Side-chain swaps in a minibinder against a putative cation efflux system

The starting design is a helical minibinder of 85 residues, and the prediction cannot settle on how it sits against its target, a putative cation efflux system protein from Sulfurihydrogenibium. All structures and effects described here come from computation, not measurement.

The target sequence, which may be one domain of the protein: MKKVVFLVLILFSLSYGKYVKLNPEIERNFDIKTLKVKKEKLIDKDEYPGVVIENPSKTVIISSPVSGVLDNLFVKKGDFVKKGQVIAQIVSPEINQIIAQIETARVKVQTTKNILDREELLYKEEVIPYSRYFSAKVEYENAVATLKSLEKVLFSYGVVKNGKLLITSKVSGVVLELSVFVGSTVSVDKEIGKIADLSEVLVVTQIPPEEVKKIKVGDEVYVVGLDNVELKGKVALIDYQLNPQTRRNEIRVSVKNKNFTLKPNMFVNVRLFKISEEGFIIPKSAVIATSYKNFVIVKTDKGYTLREVAINKVSSDNVVVIQGLKEGDEVVVSGVNLLKKELLEEGK

The starting binder: SFDDDIEEIYRTDVRARYMVRDGQADEAIRLLEGALRDVRRLQRELRRAAGRMPRAEVRRLRRMLNQLERFVKNNLKFAREVAAQ

Here is the predicted structure of the unmutated complex.
């Protein structure tokens, strides 16, 4: 009996648009409660000390593929370099040895070519057998193959000019470090320097464990500089190991750095949540979240209706509504799932 | 000048951030308490000098000093929390 009456009332409300009316008995039976909202000044969110670092995935280490001596260095710390730009020149005994072998192989190609040309003429004049001509051809072809093999080995080390190996940048970016001087010994296992693309940087900060529960990788956060510039970032990494000195979790925030306002080793503050000047605090349970938009249910003199809202996180239990409500609106905070079903079925 | 004094306080804040990370939170607290007093002193000095300065310059310096105060206060809060554990 009561369920039949309830269904009839719901169907009647569908006839009159996007509002759902409930009689007072049904409201009491399903414990439907509202909160009459008032605008509140939001308390400033905590900001955490942070430091800008280069993004490791956009940073390359400069090294030599061979041991040798640094003959020349064309850049200094702080310089911008383009991808492919020459950074340094290396003199290497290994490179010099291969160059000498190539020169010897070139002489052999020329010698065997001269012999082949003579033997080919003699074979065409029917003075020598094919086997003698073919032997000269094989010697020439072997000499050419040997030369090509050595040239391929030299090329595998990189660009060589005037007997010197050129070290080039793999990326466009800023020279962050140089560990060598002209005359320095270089080796395969030693870093010459670092180049970083600073168009995207990381901000490293330390967050109390209780605050880490409120965030996840991919969440939007805010980076605040001394010049009062606020940049949006995304949580790129949460290190769940506590720092032994501070007893806090490290997080890394990825920030697009289009204007290069953020520089490595620069100090900033990180704010996990947007600060709004004023807003309406409601329980998180009152929010109906979709893929694209957030809604609440508002009680009006016409009945219950969905209202689109913009929200910010405040705590695990509450949100702040920054757009979509006005002073005195009655927001449904209990019985939301019941009304959600009725209102969304109507909107279908 | 105001800009020079702001730079000095900022450097103190940066030094204190390293000190907290490196286990010297008590020493950092003392530096930061001094830095906070200095920021508040500069804010008072700016209010007194405001009538003798271009309005845009007063607004710029006020914004910088307010943000520097926030930096120092947040770092001081962090240092105190670390020291108390």

Each variant is built on the best design so far, called the incumbent, and compared with it. Every swap is in the binder.

The swap p.Arg21Val, in the first helix, ranks better than the start. The arginine has no reliable contacts to compare, and the valine only grazes the target's loop residues Asn243, Gln245 and Thr246. The benefit may therefore come from removing a long, charged side chain where there is little room for one. This variant becomes the incumbent.

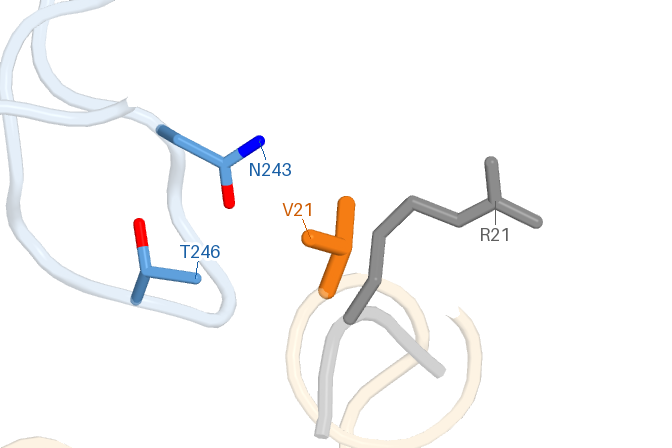
The swap p.Arg21Val beside target Asn243 and Thr246, with the old side chain in gray, the new one in orange and the target's residues in blue. The close-ups each come from a single predicted structure, whose polar contacts are dashed; a bond that most other predictions lack is treated as absent in the text.

With p.Phe71Trp, in the third helix, predicted affinity is far lower. The phenylalanine lies against target Gly225, Leu226, Val268 and Asn269, whereas the tryptophan variant cannot be placed with confidence. The larger double ring is probably too bulky for this patch, and Phe71 stays.

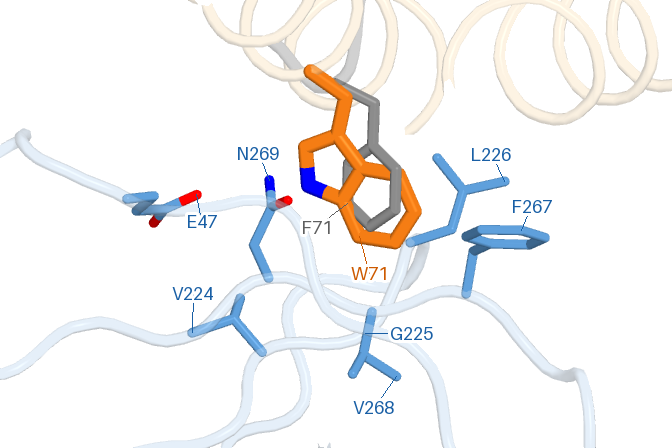
The swap p.Phe71Trp with target Glu47, Val224, Gly225, Leu226, Phe267, Val268 and Asn269.

At the binder's C-terminus, p.Gln85Lys underperforms in silico. The glutamine rests on target Arg247, and with lysine the binder's placement becomes uncertain. Repulsion is a plausible cause, since the swap brings a positive charge toward target Arg247 and Arg248. The glutamine is kept.

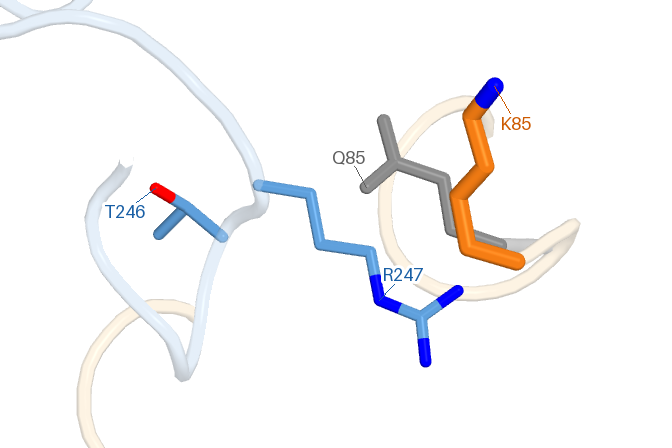
The swap p.Gln85Lys near target Thr246 and Arg247.

The variant p.Arg17Tyr, in the first helix, is predicted to bind much more tightly. The arginine lies against target Pro49 and Phe267, and hydrogen-bonds to Asn269 and the backbones of Gly50 and Val268. The tyrosine gives up those bonds and settles on target Pro49 and Val51, nonpolar strand residues that suit an aromatic ring.

The surroundings shift too. Binder Tyr10 gains contact with target Met266 and Phe267, and binder Asp13 with Phe267. Meanwhile binder Tyr18 leaves target Phe267, and binder Lys77 loses its salt bridge to target Asp46. Better nonpolar packing appears to outweigh the lost polar bonds. The incumbent now carries p.Arg17Tyr + p.Arg21Val.

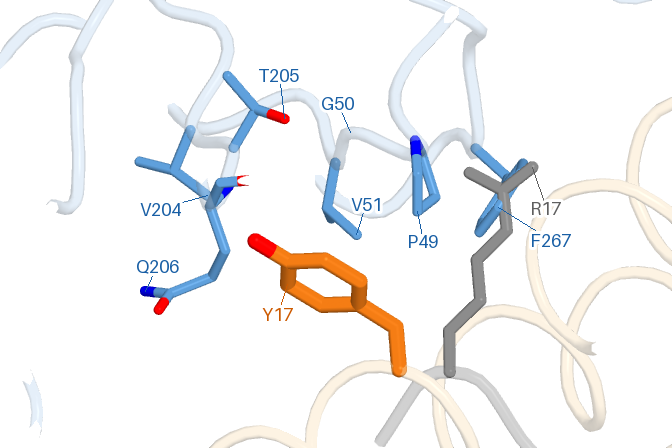
The swap p.Arg17Tyr with target Pro49, Gly50, Val51, Val204, Thr205, Gln206 and Phe267.

In the third helix, p.Phe71Arg ranks far worse. The incumbent's phenylalanine covers target Gly225, Leu226, Phe267, Val268 and Asn269. Arginine keeps only Leu226 and Phe267, adding a hydrogen bond to the latter's backbone. The salt bridge from binder Lys77 returns, but binder Tyr10, Val14 and Val21 lose their contacts with target Met266, Val51 and Asn243, respectively. A charged group seems a poor match for this largely nonpolar patch, and the swap is dropped.

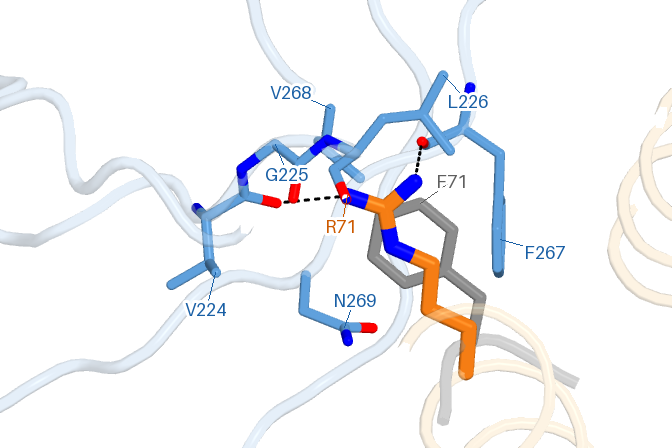
The swap p.Phe71Arg among target Val224, Gly225, Leu226, Phe267, Val268 and Asn269.

The loop swap p.Gly23Leu is predicted to be very harmful. Glycine hardly reaches target Gln245, while leucine presses against it. Binder Tyr17 picks up target Phe267 and binder Phe78 picks up target Thr246, although binder Val14 loses target Val51. These contacts do not explain so large a drop. The loop may need a backbone shape that glycine adopts easily and leucine does not. Gly23 remains.

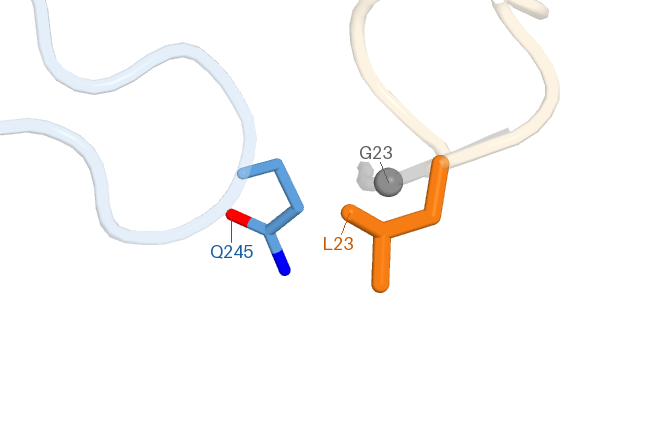
The swap p.Gly23Leu next to target Gln245.

Predicted affinity is lower with p.Asp13Gly, in the first helix. The aspartate leans on target Phe267, which glycine scarcely touches. Losing that contact could account for the result, as could glycine's tendency to loosen a helix. The incumbent stands.

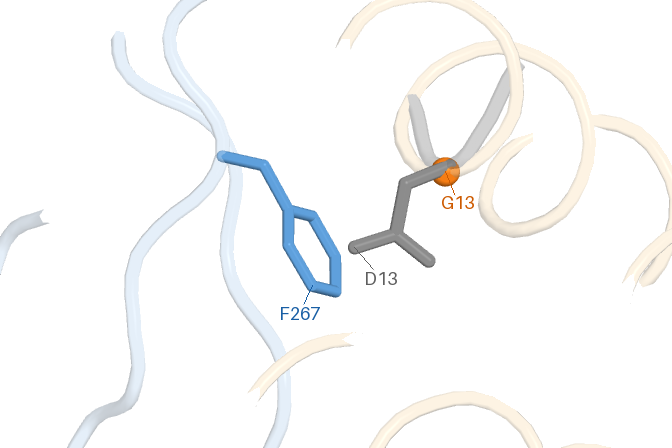
The swap p.Asp13Gly beside target Phe267.

The variant p.Phe71Ile is predicted to bind more weakly. Isoleucine holds on to target Leu226 and Phe267 but loses Gly225, Val268 and Asn269. New contacts from binder Tyr17 to target Phe267 and from binder Gln67 to target Asn228 do not make up the difference. This suggests that shape matters here as well as nonpolar character, and the swap is not kept.

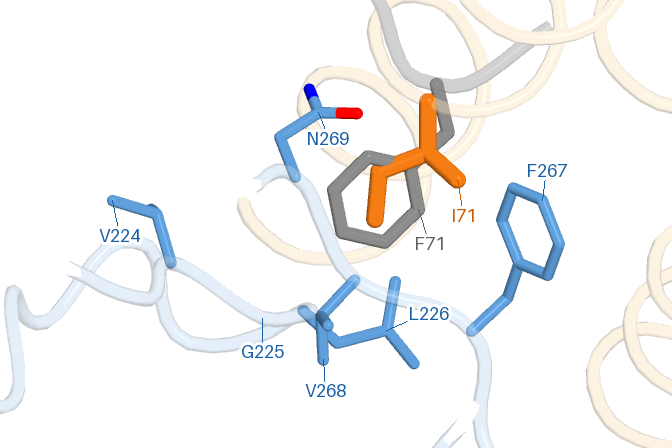
The swap p.Phe71Ile with target Val224, Gly225, Leu226, Phe267, Val268 and Asn269.

In the first helix, p.Tyr18Leu ranks worse than the incumbent. The tyrosine sits on target Val51, whereas leucine finds no lasting contact with the target. Binder Val14 also loses Val51, and binder Phe71 loses target Val268. Leucine is probably too short to bridge the gap, and Tyr18 stays.

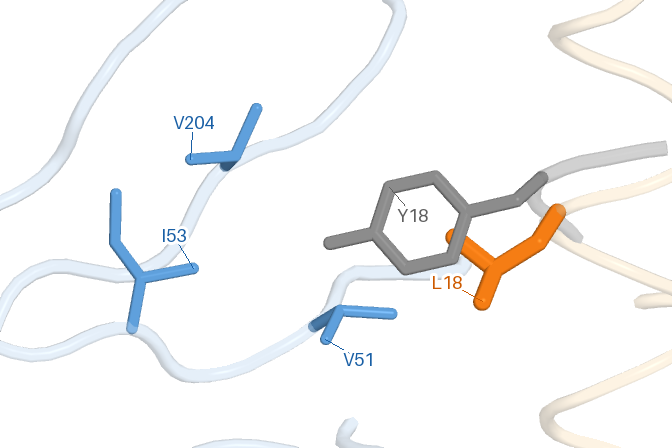
The swap p.Tyr18Leu near target Val51, Ile53 and Val204.

At the same position, p.Tyr18Trp leaves predicted affinity about the same. Tryptophan preserves the tyrosine's contact with target Val51 and extends to Val204. Read alongside the leucine result, this suggests that reaching Val51 is what counts, and that either aromatic side chain can do it. With no clear gain, the incumbent is unchanged.

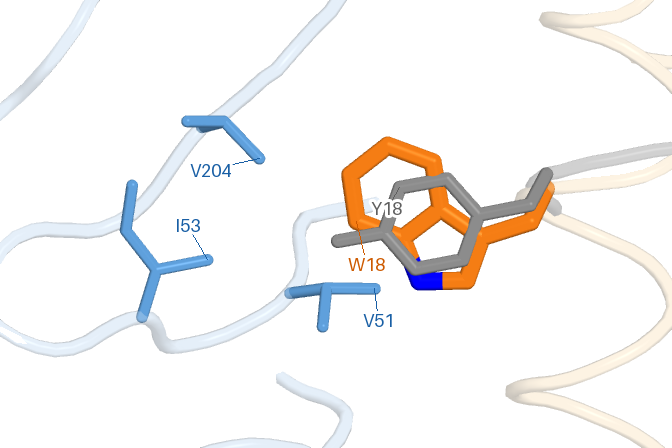
The swap p.Tyr18Trp near target Val51, Ile53 and Val204.

The variant p.Asp13Val underperforms in silico by a wide margin. Like aspartate, valine lies against target Phe267, and binder Tyr17 now touches that ring too. However, binder Tyr10 loses target Met266, binder Val14 loses target Val51, and binder Val21 loses its backbone hydrogen bond to target Asn243. Valine branches close to the backbone and may nudge the helix out of position. Aspartate, which outranks both glycine and valine here, is retained.

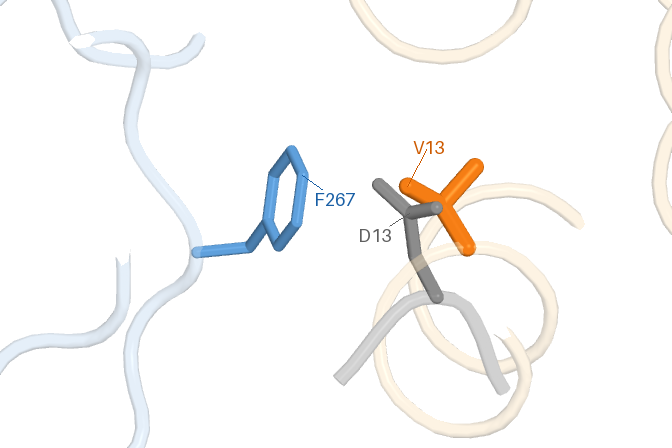
The swap p.Asp13Val beside target Phe267.

The swap p.Phe71Leu ranks about level with the incumbent. Leucine loses target Gly225 but keeps Leu226, Phe267, Val268 and Asn269, while binder Tyr17 and Gln67 gain the same contacts as with isoleucine. Both isoleucine and arginine miss Val268 and Asn269, so the position seems to call for a nonpolar side chain that reaches them without tryptophan's bulk. Phe71 is carried forward.

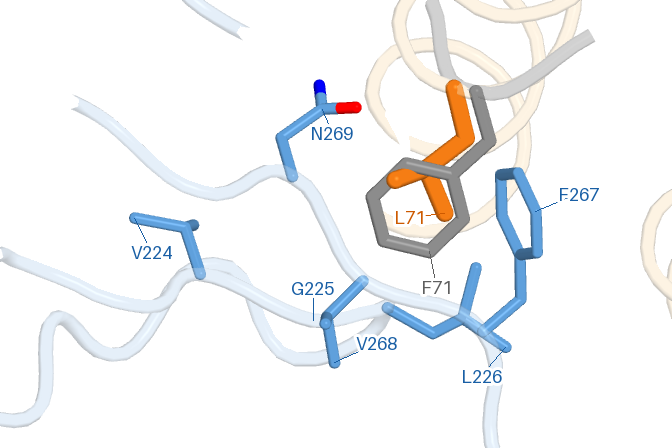
The swap p.Phe71Leu among target Val224, Gly225, Leu226, Phe267, Val268 and Asn269.

Also in the third helix, p.Leu68Lys is predicted to be harmless, though no real help. Leucine and lysine alike only brush target Leu226, which may be why a charge is tolerated. Binder Val14 gains contact with target Asn265, binder Tyr17 meets target Gln206, and binder Arg70 hydrogen-bonds to target Asn228, with no clear net effect. Leu68 stays.

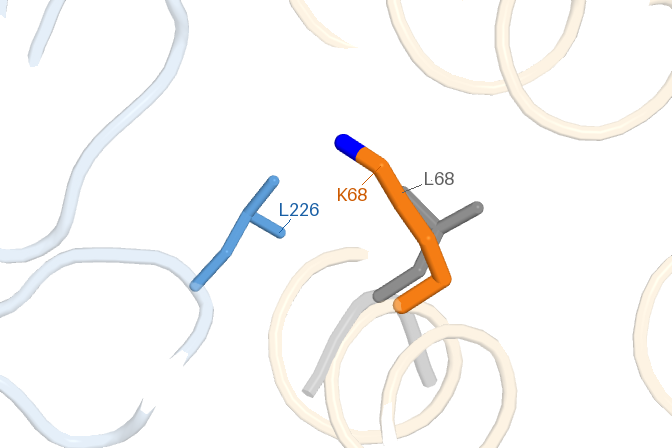
The swap p.Leu68Lys next to target Leu226.

With p.Tyr10Phe, in the first helix, predicted affinity is essentially unchanged. Both rings lie against target Leu226, Met266 and Phe267. Phenylalanine lacks the hydroxyl and loses the hydrogen bond to the backbone of Phe267, while binder Gln67 gains contact with target Asn228. The ring appears to matter more than the bond. The incumbent keeps Tyr10.

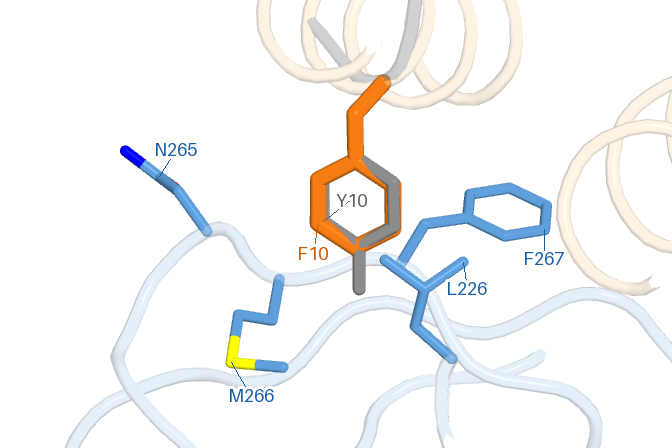
The swap p.Tyr10Phe with target Leu226, Asn265, Met266 and Phe267.

The best design overall is p.Arg17Tyr + p.Arg21Val, which ranks far better than the start and has a confidently predicted interface.

Its sequence: SFDDDIEEIYRTDVRAYYMVVDGQADEAIRLLEGALRDVRRLQRELRRAAGRMPRAEVRRLRRMLNQLERFVKNNLKFAREVAAQ

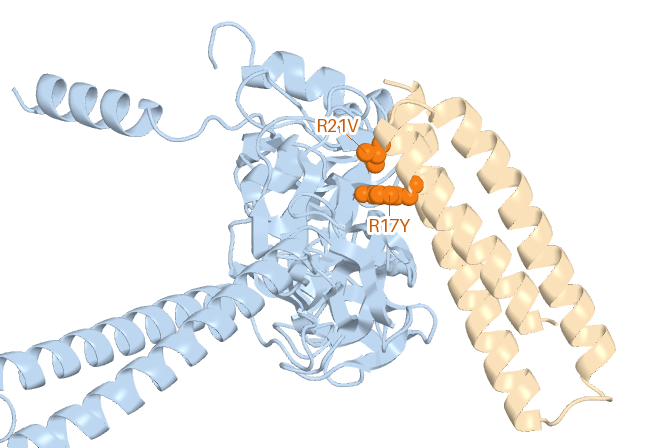
The whole final complex, with the target in pale blue, the binder in pale orange and the side chains from p.Arg17Tyr + p.Arg21Val as orange spheres.

Against this target, the predictions favor a binder whose first and third helices cover the nonpolar surface formed by target Pro49, Val51, Leu226, Met266, Phe267 and Val268. On the first helix, that means tyrosine or phenylalanine at position 10, aspartate at 13, tyrosine at 17, tyrosine or tryptophan at 18, and a compact valine at 21. On the third, it means phenylalanine or leucine at 71, while position 68 accepts leucine or lysine.

Other binder residues support the modelled interface, though no variant tests them: Val14, Met64, Asn75, Phe78 and Val82 add packing, Gln67 and Asn74 make hydrogen bonds, and Glu81 forms a salt bridge with target Arg248. At the edges, the predictions favor keeping the binder's Gly23 and neutral Gln85. They disfavor arginine at 17, 21 or 71, lysine at 85, tryptophan or isoleucine at 71, glycine or valine at 13, and leucine at 18 or 23. Well-fitted nonpolar packing appears to count for more on this surface than additional polar bonds.